# Variants of an antibody Fv against a thioredoxin domain-containing protein

## The target and its sequence

The target was a thioredoxin domain-containing protein from the Filobasidiaceae, of which the sequence below may be a single domain. Proteins of this fold typically carry out disulfide exchange through a pair of cysteines, here C60 and C63 in the sequence that follows.

Target sequence: MSPFRHAFQTATNASKIGARRLHASARTLEYYPAVDAKTFTKQVENGSGIVLVDFYATWCNPCKMLTPILKKVAEQKNVDLVTVDVDENSEIAAKYQIRAMPTVIAFKDGKQVNQFMGALPEPHVKKFVEGL

The binder was an antibody Fv, comprising a heavy (VH) and a light (VL) variable domain.

Starting design: VH: QVQLTESGPGLVAPSQSLSITCTVSGFSLTDYHVHWVRQPPGKGLEWLVVITTKGRKYYNSALKSRLSISKDNSKSQVFLKMNSLQTDDTAMYYCARGYDMDYWGQGTTLTVSS VL: DIELTQSPATLSVTPGDSVSLSCRASQSVGAQLHWYQQKSHESPRLLIKYASISVSGIPSRFSGSGSGTDFTLSINSVETEDFGMYFCQQSLAIQVTFGGGTKLEIK

Predicted structure:
């Protein structure tokens, strides 16, 4: 199983002595676009590991430029990505005091640990994620 | 072709309300949000408010208590209301299309007589 | 609010001169800064978006540069139709702000 864990994701092995591991779950990096409040709570606030949250709006052109960069970096750095439309999720946007578009907040084990605002070039996004 | 046209009362007495309309053509209000921006005579530009494609509203915080905005997608119209006018509300009032404000109307002059 | 400070307030030049107009933001706006021209009795006209992206139909003598807090609009070989006001505007914050403007006038 080195095949495309990118579609379902996941799991490998081999041992010359006949020990083996498994494909325990198809644990892929998860991308959750345009989430609702229930999914946000489950995957971000009650989640584990590092989750990047991309607060965007459909009318925000810099948001459209940033999201592909975030997807690429999240895959490269093995972190989950969630996107939240602020117009569909005004209560979440208010809770996190979103005042700039786009805003990216990093969560670690359900706790906000860093953020940035505005569309950034890929090297800067990589540096942001590397510092988490 | 994209066009925005503002229309309003021209002259209003202090303490009254302004109502102005932006009529758009060449695009849909479901595809682009619309800003209102004003410019006092001989002065710079002041952003007032935006209404988004889905009807969310974001106001200049200094003016929020006096402003309201709405739209009618089917009539291609955006409506601005400003209450409690003062003489320093005298300005040219513009509507502008989209996040980038790439198209502006010609503006409508409001004079608040003292 | 993000304050934008434009300098100089007035710039007097002869047609054919090359000029630079400055816009400084009170905090980083990344590349989310835009430039407008406003001629007398006209509406603002978008010249440059996202710091450096030229708008269709704008003469190539207009260019923009900068990122973060310091931005420049350059006009190479000013023409007589270029005289007027120039404004910068940031779109990072939901609270949109404009600079106070630079007047470009004939010397």
């Amino acid at each position: 199983m080195s095949p495309f864990r990118h579609a379902f994701q996941t799991a490998t092995n081999a041992s010359k002595i006949g020990a083996r591991r498994l494909h325990a779950s198809a644990r892929t990096l998860e991308y959750y676009p345009a989430v609702d409040a229930k999914t946000f709570t489950k995957q971000v606030e009650n989640g584990s590991g590092i989750v990047l949250v991309d607060f965007y709006a459909t009318w925000c052109n810099p948001c459209k430029m940033l999201t592909p960069i975030l997807k690429k970096v999240a895959e490269q750095k093995n972190v989950d990505l969630v996107t939240v439309d602020v117009d569909e999720n005004s209560e979440i946007a208010a809770k996190y005091q979103i005042r700039a578009m786009p805003t990216v907040i990093a969560f670690k084990d359900g706790k906000q640990v860093n953020q940035f605002m505005g569309a950034l070039p890929e090297p800067h996004v990589k540096k942001f994620v590397e510092g988490l | 072709q994209v066009q925005l046209t503002e229309s309003g009362p021209g002259l209003v007495a202090p303490s009254q309300s302004l109502s102005i309309t932006c009529t758009v053509s060449g695009f849909s209000l479901t595809d682009y949000h619309v800003h209102w921006v004003r410019q006092p005579p001989g002065k710079g530009l002041e952003w007032l408010v935006v209404i988004t494609t889905k009807g969310r509203k974001y106001y200049n915080s200094a003016l929020k208590s006096r402003l309201s905005i709405s739209k009618d997608n089917s009539k291609s119209q955006v409506f601005l209301k400003m209450n409690s006018l003062q003489t320093d509300d005298t300005a040219m009032y513009y509507c502008a299309r989209g996040y980038d404000m790439d198209y502006w109307g010609q503006g409508t002059t409001l004079t608040v007589s003292s | 609010d993000i304050e934008l400070t434009q300098s100089p307030a007035t710039l007097s030049v002869t047609p054919g001169d090359s000029v630079s107009l400055s816009c400084r933001a009170s905090q980083s706006v990344g590349a989310q800064l835009h430039w407008y021209q406003q001629k007398s009795h006209e509406s603002p006209r978008l010249l440059i978006k996202y710091a450096s992206i030229s708008v269709s139909g704008i003469p190539s003598r207009f260019s923009g540069s900068g990122s973060g807090t310091d931005f420049t609009l350059s006009i190479n070989s000013v023409e007589t139709e270029d005289f007027g006001m120039y404004f910068c505007q940031q779109s990072l914050a939901i609270q949109v702000t404009f600079g106070g403007g630079t007047k470009l006038e004939i010397k």

Binder residues carry the prefix H: or L:, and target residues carry none. Numbering runs sequentially along each chain and does not follow an antibody scheme.

## The site and the starting interface

The site combined a nonpolar surface with an acidic one. W59 and P62 lay beside the cysteine pair, the loop R99 to M101 ran close by with the strand residue M117, and D85, D87 and E88 formed the acidic side.

In the starting model the heavy chain covered W59 with H:H33, H:T52 and H:Y99, the last also reaching C60 and P62. H:K54 formed a salt bridge with E88, H:R56 and H:Y58 engaged D87, and H:D100 hydrogen-bonded to N61. The light chain placed L:Q32 and L:Y50 on P62, while L:L92 and L:I94 paired through their backbones with M101 and R99. All structures and outcomes described here were computed: each effect is a score that a structure prediction model assigned to the interface, and none has been confirmed by experiment.

Every variant was built on the best design to date, called the template.

## H:Y99→N + L:I94→Q

In CDR-H3, H:Y99 lay against W59, C60 and P62. In CDR-L3, L:I94 packed on R99 and M101 and shared a backbone hydrogen bond with R99. With both edits made, binding to the target was predicted to drop sharply, and the template was retained. The model did not settle on a placement for either new side chain. Both edits exchanged nonpolar surface for polar amides, which may have weakened the grip on W59 and M101, though the pair cannot be separated.

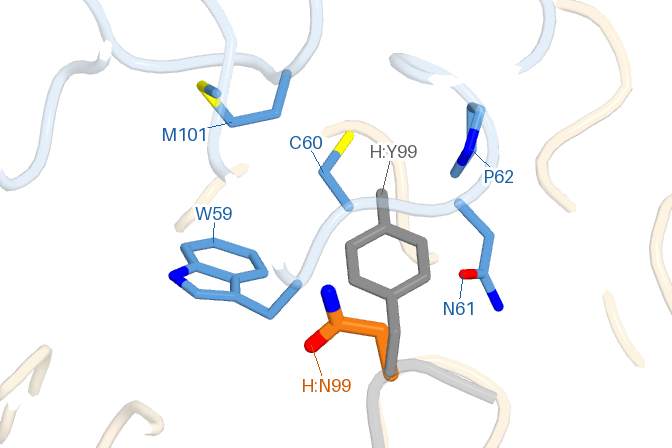
H:Y99→N laid onto the earlier design's pose, with W59, C60, N61, P62 and M101 drawn; the old side chain is gray, the new one orange and the target blue. These views use one predicted model apiece and draw its polar contacts as dashes; some don't hold up in repeat predictions, and the text doesn't count them.

## L:Q32→M + L:L92→I

L:Q32, in CDR-L1, packed on P62, and its side chain hydrogen-bonded to the backbone of M101 and A119. L:L92, in CDR-L3, packed on A100 and M117 and paired with M101 through its backbone. It would seem that the two edits left predicted affinity for the target far lower, so neither was kept. No reliable contacts could be read for the new residues. Methionine cannot replace the amide's side-chain hydrogen bonds, a plausible contribution to the loss, but the share due to L:L92→I remained unknown.

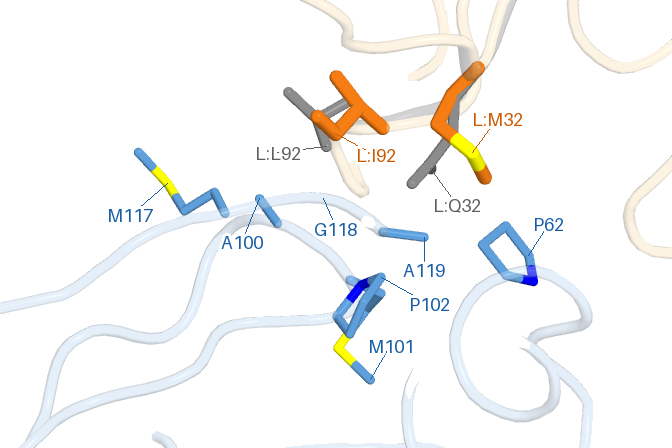
L:L92→I and L:Q32→M laid onto the earlier design's pose, with P62, A100, M101, P102, M117, G118 and A119 drawn.

## H:Y99→R

This edit changed H:Y99 alone, the tyrosine resting on W59, C60 and P62. For this variant, the interface with the target was predicted to bind worse, and the template stood. Arginine still packed on W59 and C60 but no longer on P62. The likely reason is that a charged, flexible chain is a poorer partner for this nonpolar surface than an aromatic ring.

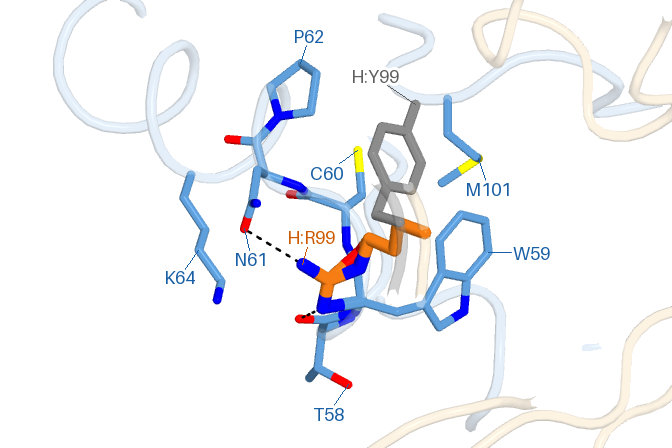
H:Y99→R, with T58, W59, C60, N61, P62, K64 and M101 drawn.

## H:Y99→L

The same tyrosine was next replaced by leucine, which is nonpolar but not aromatic. Binding to the target was again predicted to drop, and the edit was not adopted. Leucine kept the contact with W59 and lost those with C60 and P62. Hydrophobic character alone therefore appeared insufficient, perhaps because leucine is smaller than tyrosine and lacks its ring.

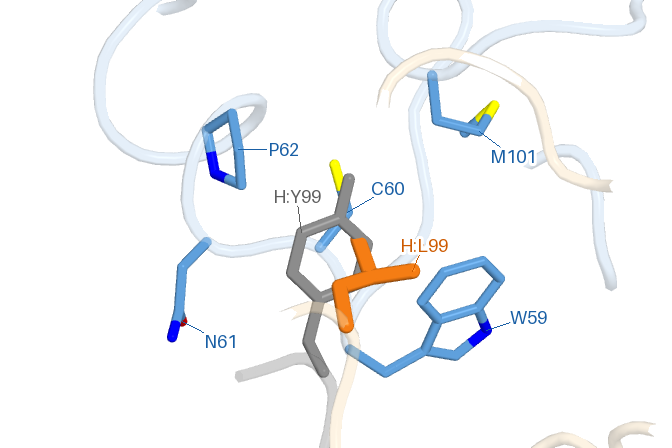
H:Y99→L, with W59, C60, N61, P62 and M101 drawn.

## H:Y99→K + L:Y50→D

Here two tyrosines were edited together: H:Y99, with its contacts to W59, C60 and P62, and L:Y50 of CDR-L2, which packed on P62. It would seem that the double edit left affinity for the target much lower, as modelled, and the template was unchanged. Neither new residue was placed with confidence. Two aromatic rings had given way to charged side chains, an exchange that probably suits W59 and P62 badly.

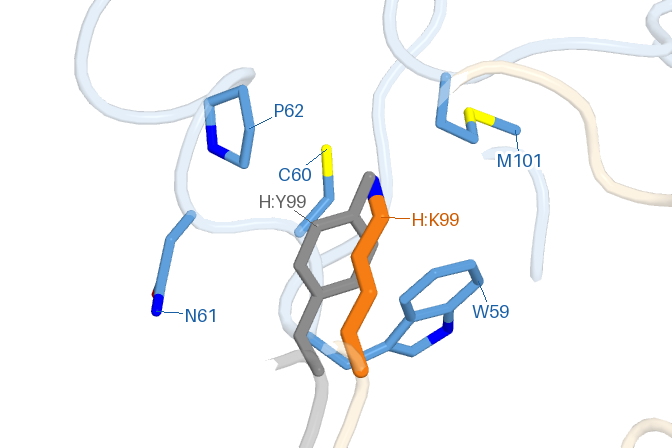
H:Y99→K, from the variant that also carried L:Y50→D, with W59, C60, N61, P62 and M101 drawn.

## H:Y99→K + L:Y50→F

This variant repeated the lysine at H:Y99 but gave L:Y50, the residue on P62, a phenylalanine, which differs from tyrosine only by the missing hydroxyl. The interface with the target was predicted to bind far worse than the template's, which was kept. The new contacts were again unresolved. Because the ring at L:50 was preserved, the lysine is the likelier cause, its charge being ill matched to W59, although it was never tested alone.

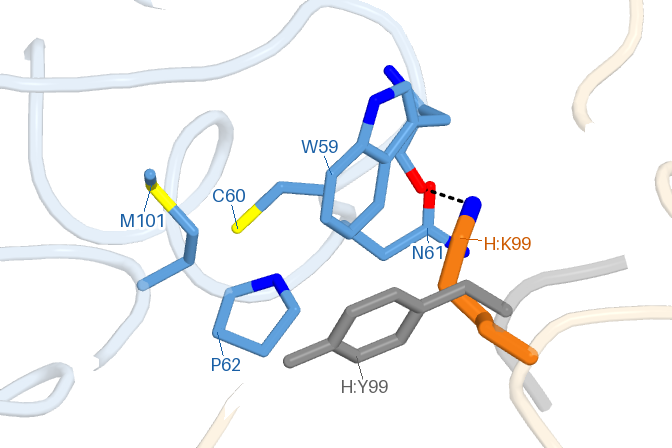
H:Y99→K, from the variant that also carried L:Y50→F, with W59, C60, N61, P62 and M101 drawn.

## L:Y50→S + L:I94→E

Both edits fell in the light chain, at L:Y50 on P62 and at L:I94 on R99 and M101. Binding to the target was predicted to drop by a wide margin, and the template was carried on. No dependable pose emerged for serine or glutamate. Glutamate might have been expected to attract R99, but any such gain did not offset the rest; the loss of two nonpolar side chains is a reasonable explanation.

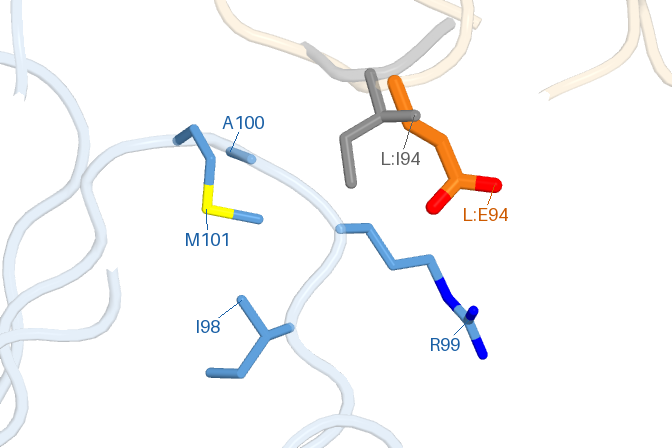
L:I94→E, from the variant that also carried L:Y50→S, with I98, R99, A100 and M101 drawn.

## H:Y58→R + L:Y50→W

H:Y58, in CDR-H2, hydrogen-bonded to D87, and L:Y50 packed on P62. It would seem that this pair left predicted affinity for the target far lower, and neither edit was retained. An arginine facing D87 and a larger aromatic on P62 both look chemically reasonable, yet the model could not place either securely. The contacts therefore offer no explanation.

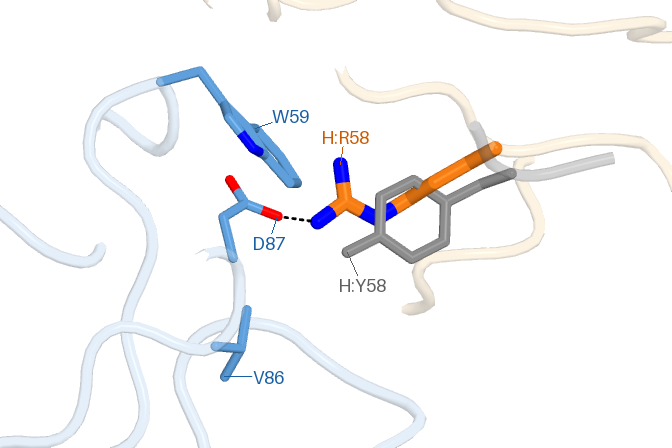
H:Y58→R, from the variant that also carried L:Y50→W, with W59, V86 and D87 drawn.

## H:Y58→Q

This variant edited H:Y58 alone, exchanging the tyrosine bonded to D87 for a shorter polar amide. Its interface with the target was predicted to bind worse, and the template remained in place. Glutamine made no lasting contact. Nearby, H:T53 came to pack on W59, H:K54 packed on D87 and H:R56 formed a salt bridge with D87, but these gains evidently did not compensate. The loss of tyrosine's own bond to D87 is the simplest reading.

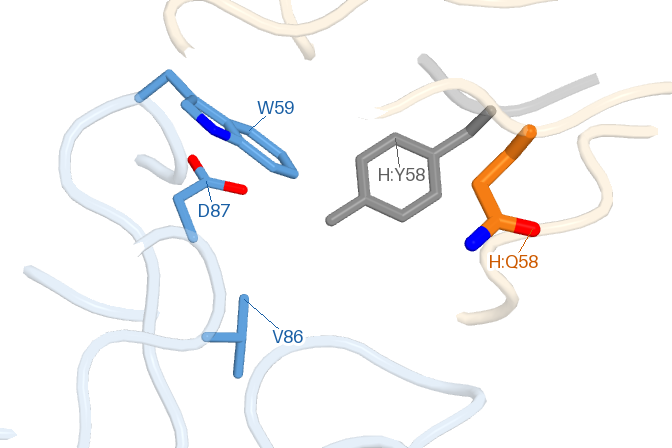
H:Y58→Q, with W59, V86 and D87 drawn.

## H:Y99→F + L:I94→L

Two conservative edits were combined: H:Y99, on W59, C60 and P62, lost only its hydroxyl, and L:I94, on R99 and M101, became its isomer leucine. Binding to the target was predicted to drop, and the template was kept. Phenylalanine touched only W59, whereas leucine kept its earlier contacts and added W59. H:K54 and H:R56 also gained contacts with D87. The narrower reach at H:99 may account for the result, but the edits were not separated.

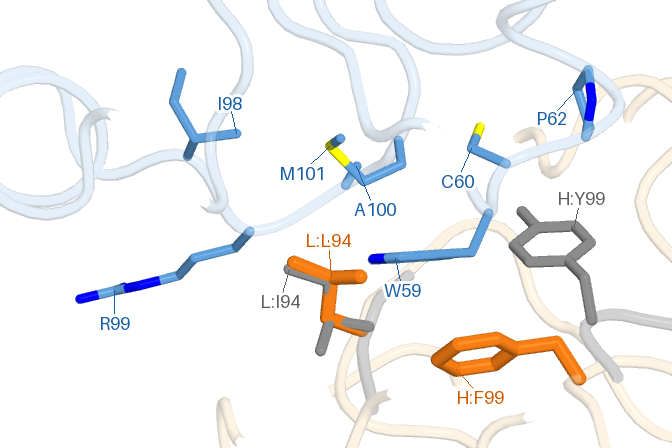
L:I94→L and H:Y99→F, with W59, C60, P62, I98, R99, A100 and M101 drawn.

## L:G30→Q + L:Q95→E

Neither L:G30, in CDR-L1, nor L:Q95, in CDR-L3, had a lasting contact with the target. It would seem that the two edits together left affinity for the target higher, according to the model, and both were carried forward into a new template. The glutamine at L:30 hydrogen-bonded through its side chain to the backbone of M117 and packed on G118 and L120. L:E95 still touched nothing. H:K54 also packed on D87, H:R56 hydrogen-bonded to the backbone of V86, and L:L92 lost A100. The contacts point to L:Q30, a polar chain where glycine offered none, but no variant isolated it.

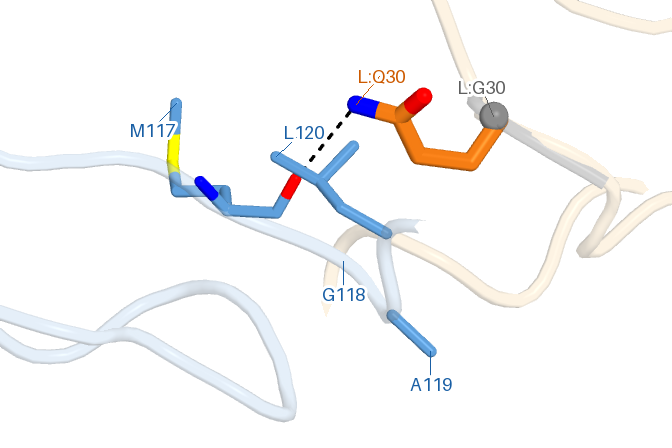
L:G30→Q, with M117, G118, A119 and L120 drawn.

## H:T52→L

H:T52, in CDR-H2, packed on W59. With leucine there, the interface with the target was predicted to bind worse, and the edit was dropped. Leucine still packed on W59, but the surroundings changed: H:R56 exchanged the backbone of V86 for that of S90, H:Y99 lost C60 and L:Q30 lost L120. The bulkier side chain may have disturbed its neighbours.

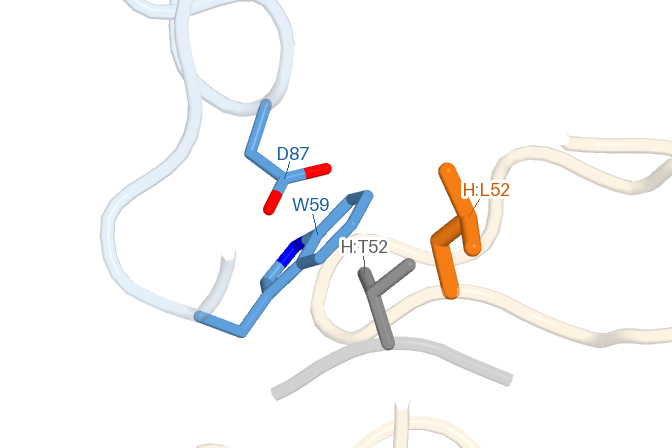
H:T52→L, with W59 and D87 drawn.

## H:Y58→N + L:L92→I

In the current template H:Y58 made only marginal contact with V86 and D87, while L:L92 packed on M117 and paired with M101 through its backbone. With both edited, binding to the target was predicted to drop steeply, and the template stood. Neither replacement was confidently placed. Asparagine is much smaller than tyrosine and not aromatic, which may have cost support at H:58, but the effect of isoleucine could not be told apart.

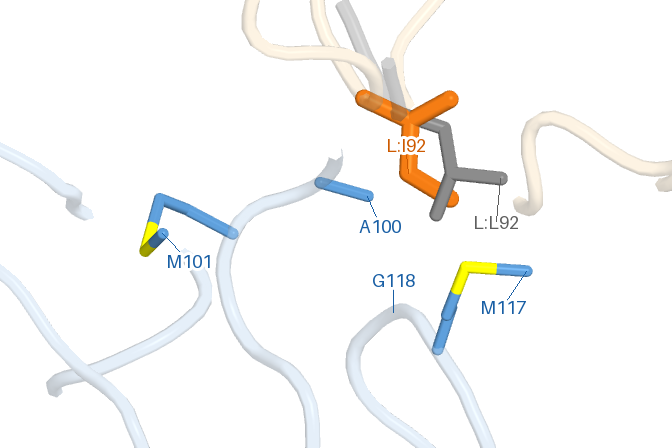
L:L92→I, from the variant that also carried H:Y58→N, with A100, M101, M117 and G118 drawn.

## H:H33→N

H:H33, in CDR-H1, packed on W59. It would seem that asparagine here left predicted affinity for the target far higher, and the edit was carried forward. Asparagine also packed on W59, while H:Y99 lost C60 and P62 and kept W59. The listed contacts therefore do not explain the gain; a smaller polar side chain may simply fit better beside W59.

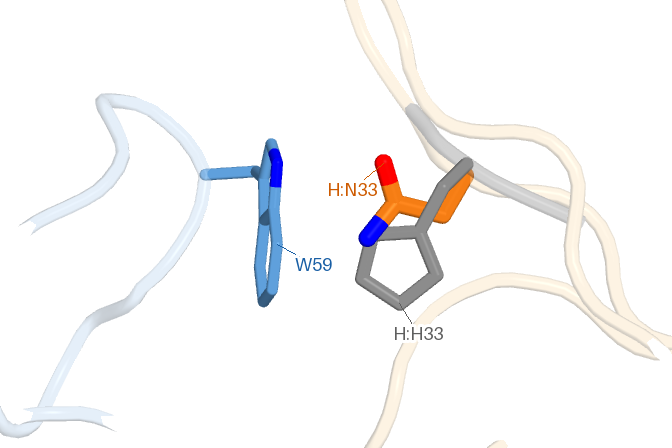
H:H33→N, with W59 drawn.

## The final design

The last template was the best design overall, predicted to bind far better than the start. It carried three edits: H:H33→N, L:G30→Q and L:Q95→E.

Final design: VH: QVQLTESGPGLVAPSQSLSITCTVSGFSLTDYNVHWVRQPPGKGLEWLVVITTKGRKYYNSALKSRLSISKDNSKSQVFLKMNSLQTDDTAMYYCARGYDMDYWGQGTTLTVSS VL: DIELTQSPATLSVTPGDSVSLSCRASQSVQAQLHWYQQKSHESPRLLIKYASISVSGIPSRFSGSGSGTDFTLSINSVETEDFGMYFCQQSLAIEVTFGGGTKLEIK

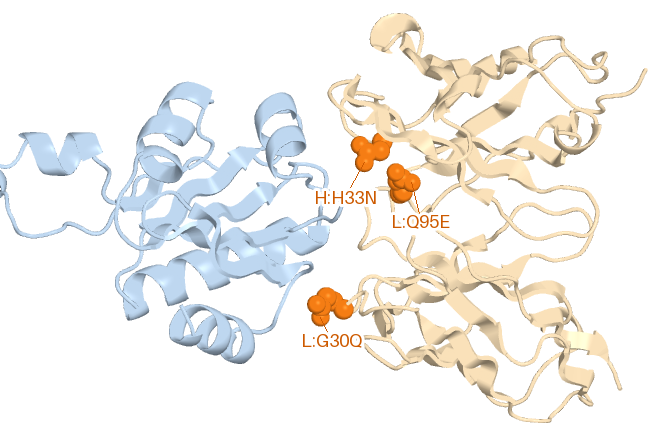
The whole final complex, with the target pale blue, the binder pale orange and the side chains that differ from the start shown as orange spheres.

## What this target wants from a binder

The predictions favored a binder that covers W59 closely, with H:33, H:52 and H:99 carrying that contact. At H:99 they favored tyrosine: arginine and leucine were each worse alone, and asparagine, lysine and phenylalanine did no better in company. At H:52 small threonine was preferred to leucine, and at H:33 asparagine to histidine.

Towards D85, D87 and E88, basic side chains appear suitable. In the final model H:K54 formed salt bridges with D85 and E88, and H:R56 packed on D87 and S90, though neither was edited. Tyrosine at H:58 is best kept, since glutamine alone was worse, even though its own contact became slight.

On the light chain, a polar side chain at L:30 that can reach the backbone of M117 is probably helpful, with the reservation that L:Q95→E came with it. L:Q32, L:Y50, L:L92 and L:I94 are prudently left alone: every variant that changed them was predicted to be worse, but always alongside another edit, so their individual needs remain open. The main things to avoid are replacing the tyrosine on W59, adding bulk at H:52, and assuming that a side chain that still touches W59 will bind equally well.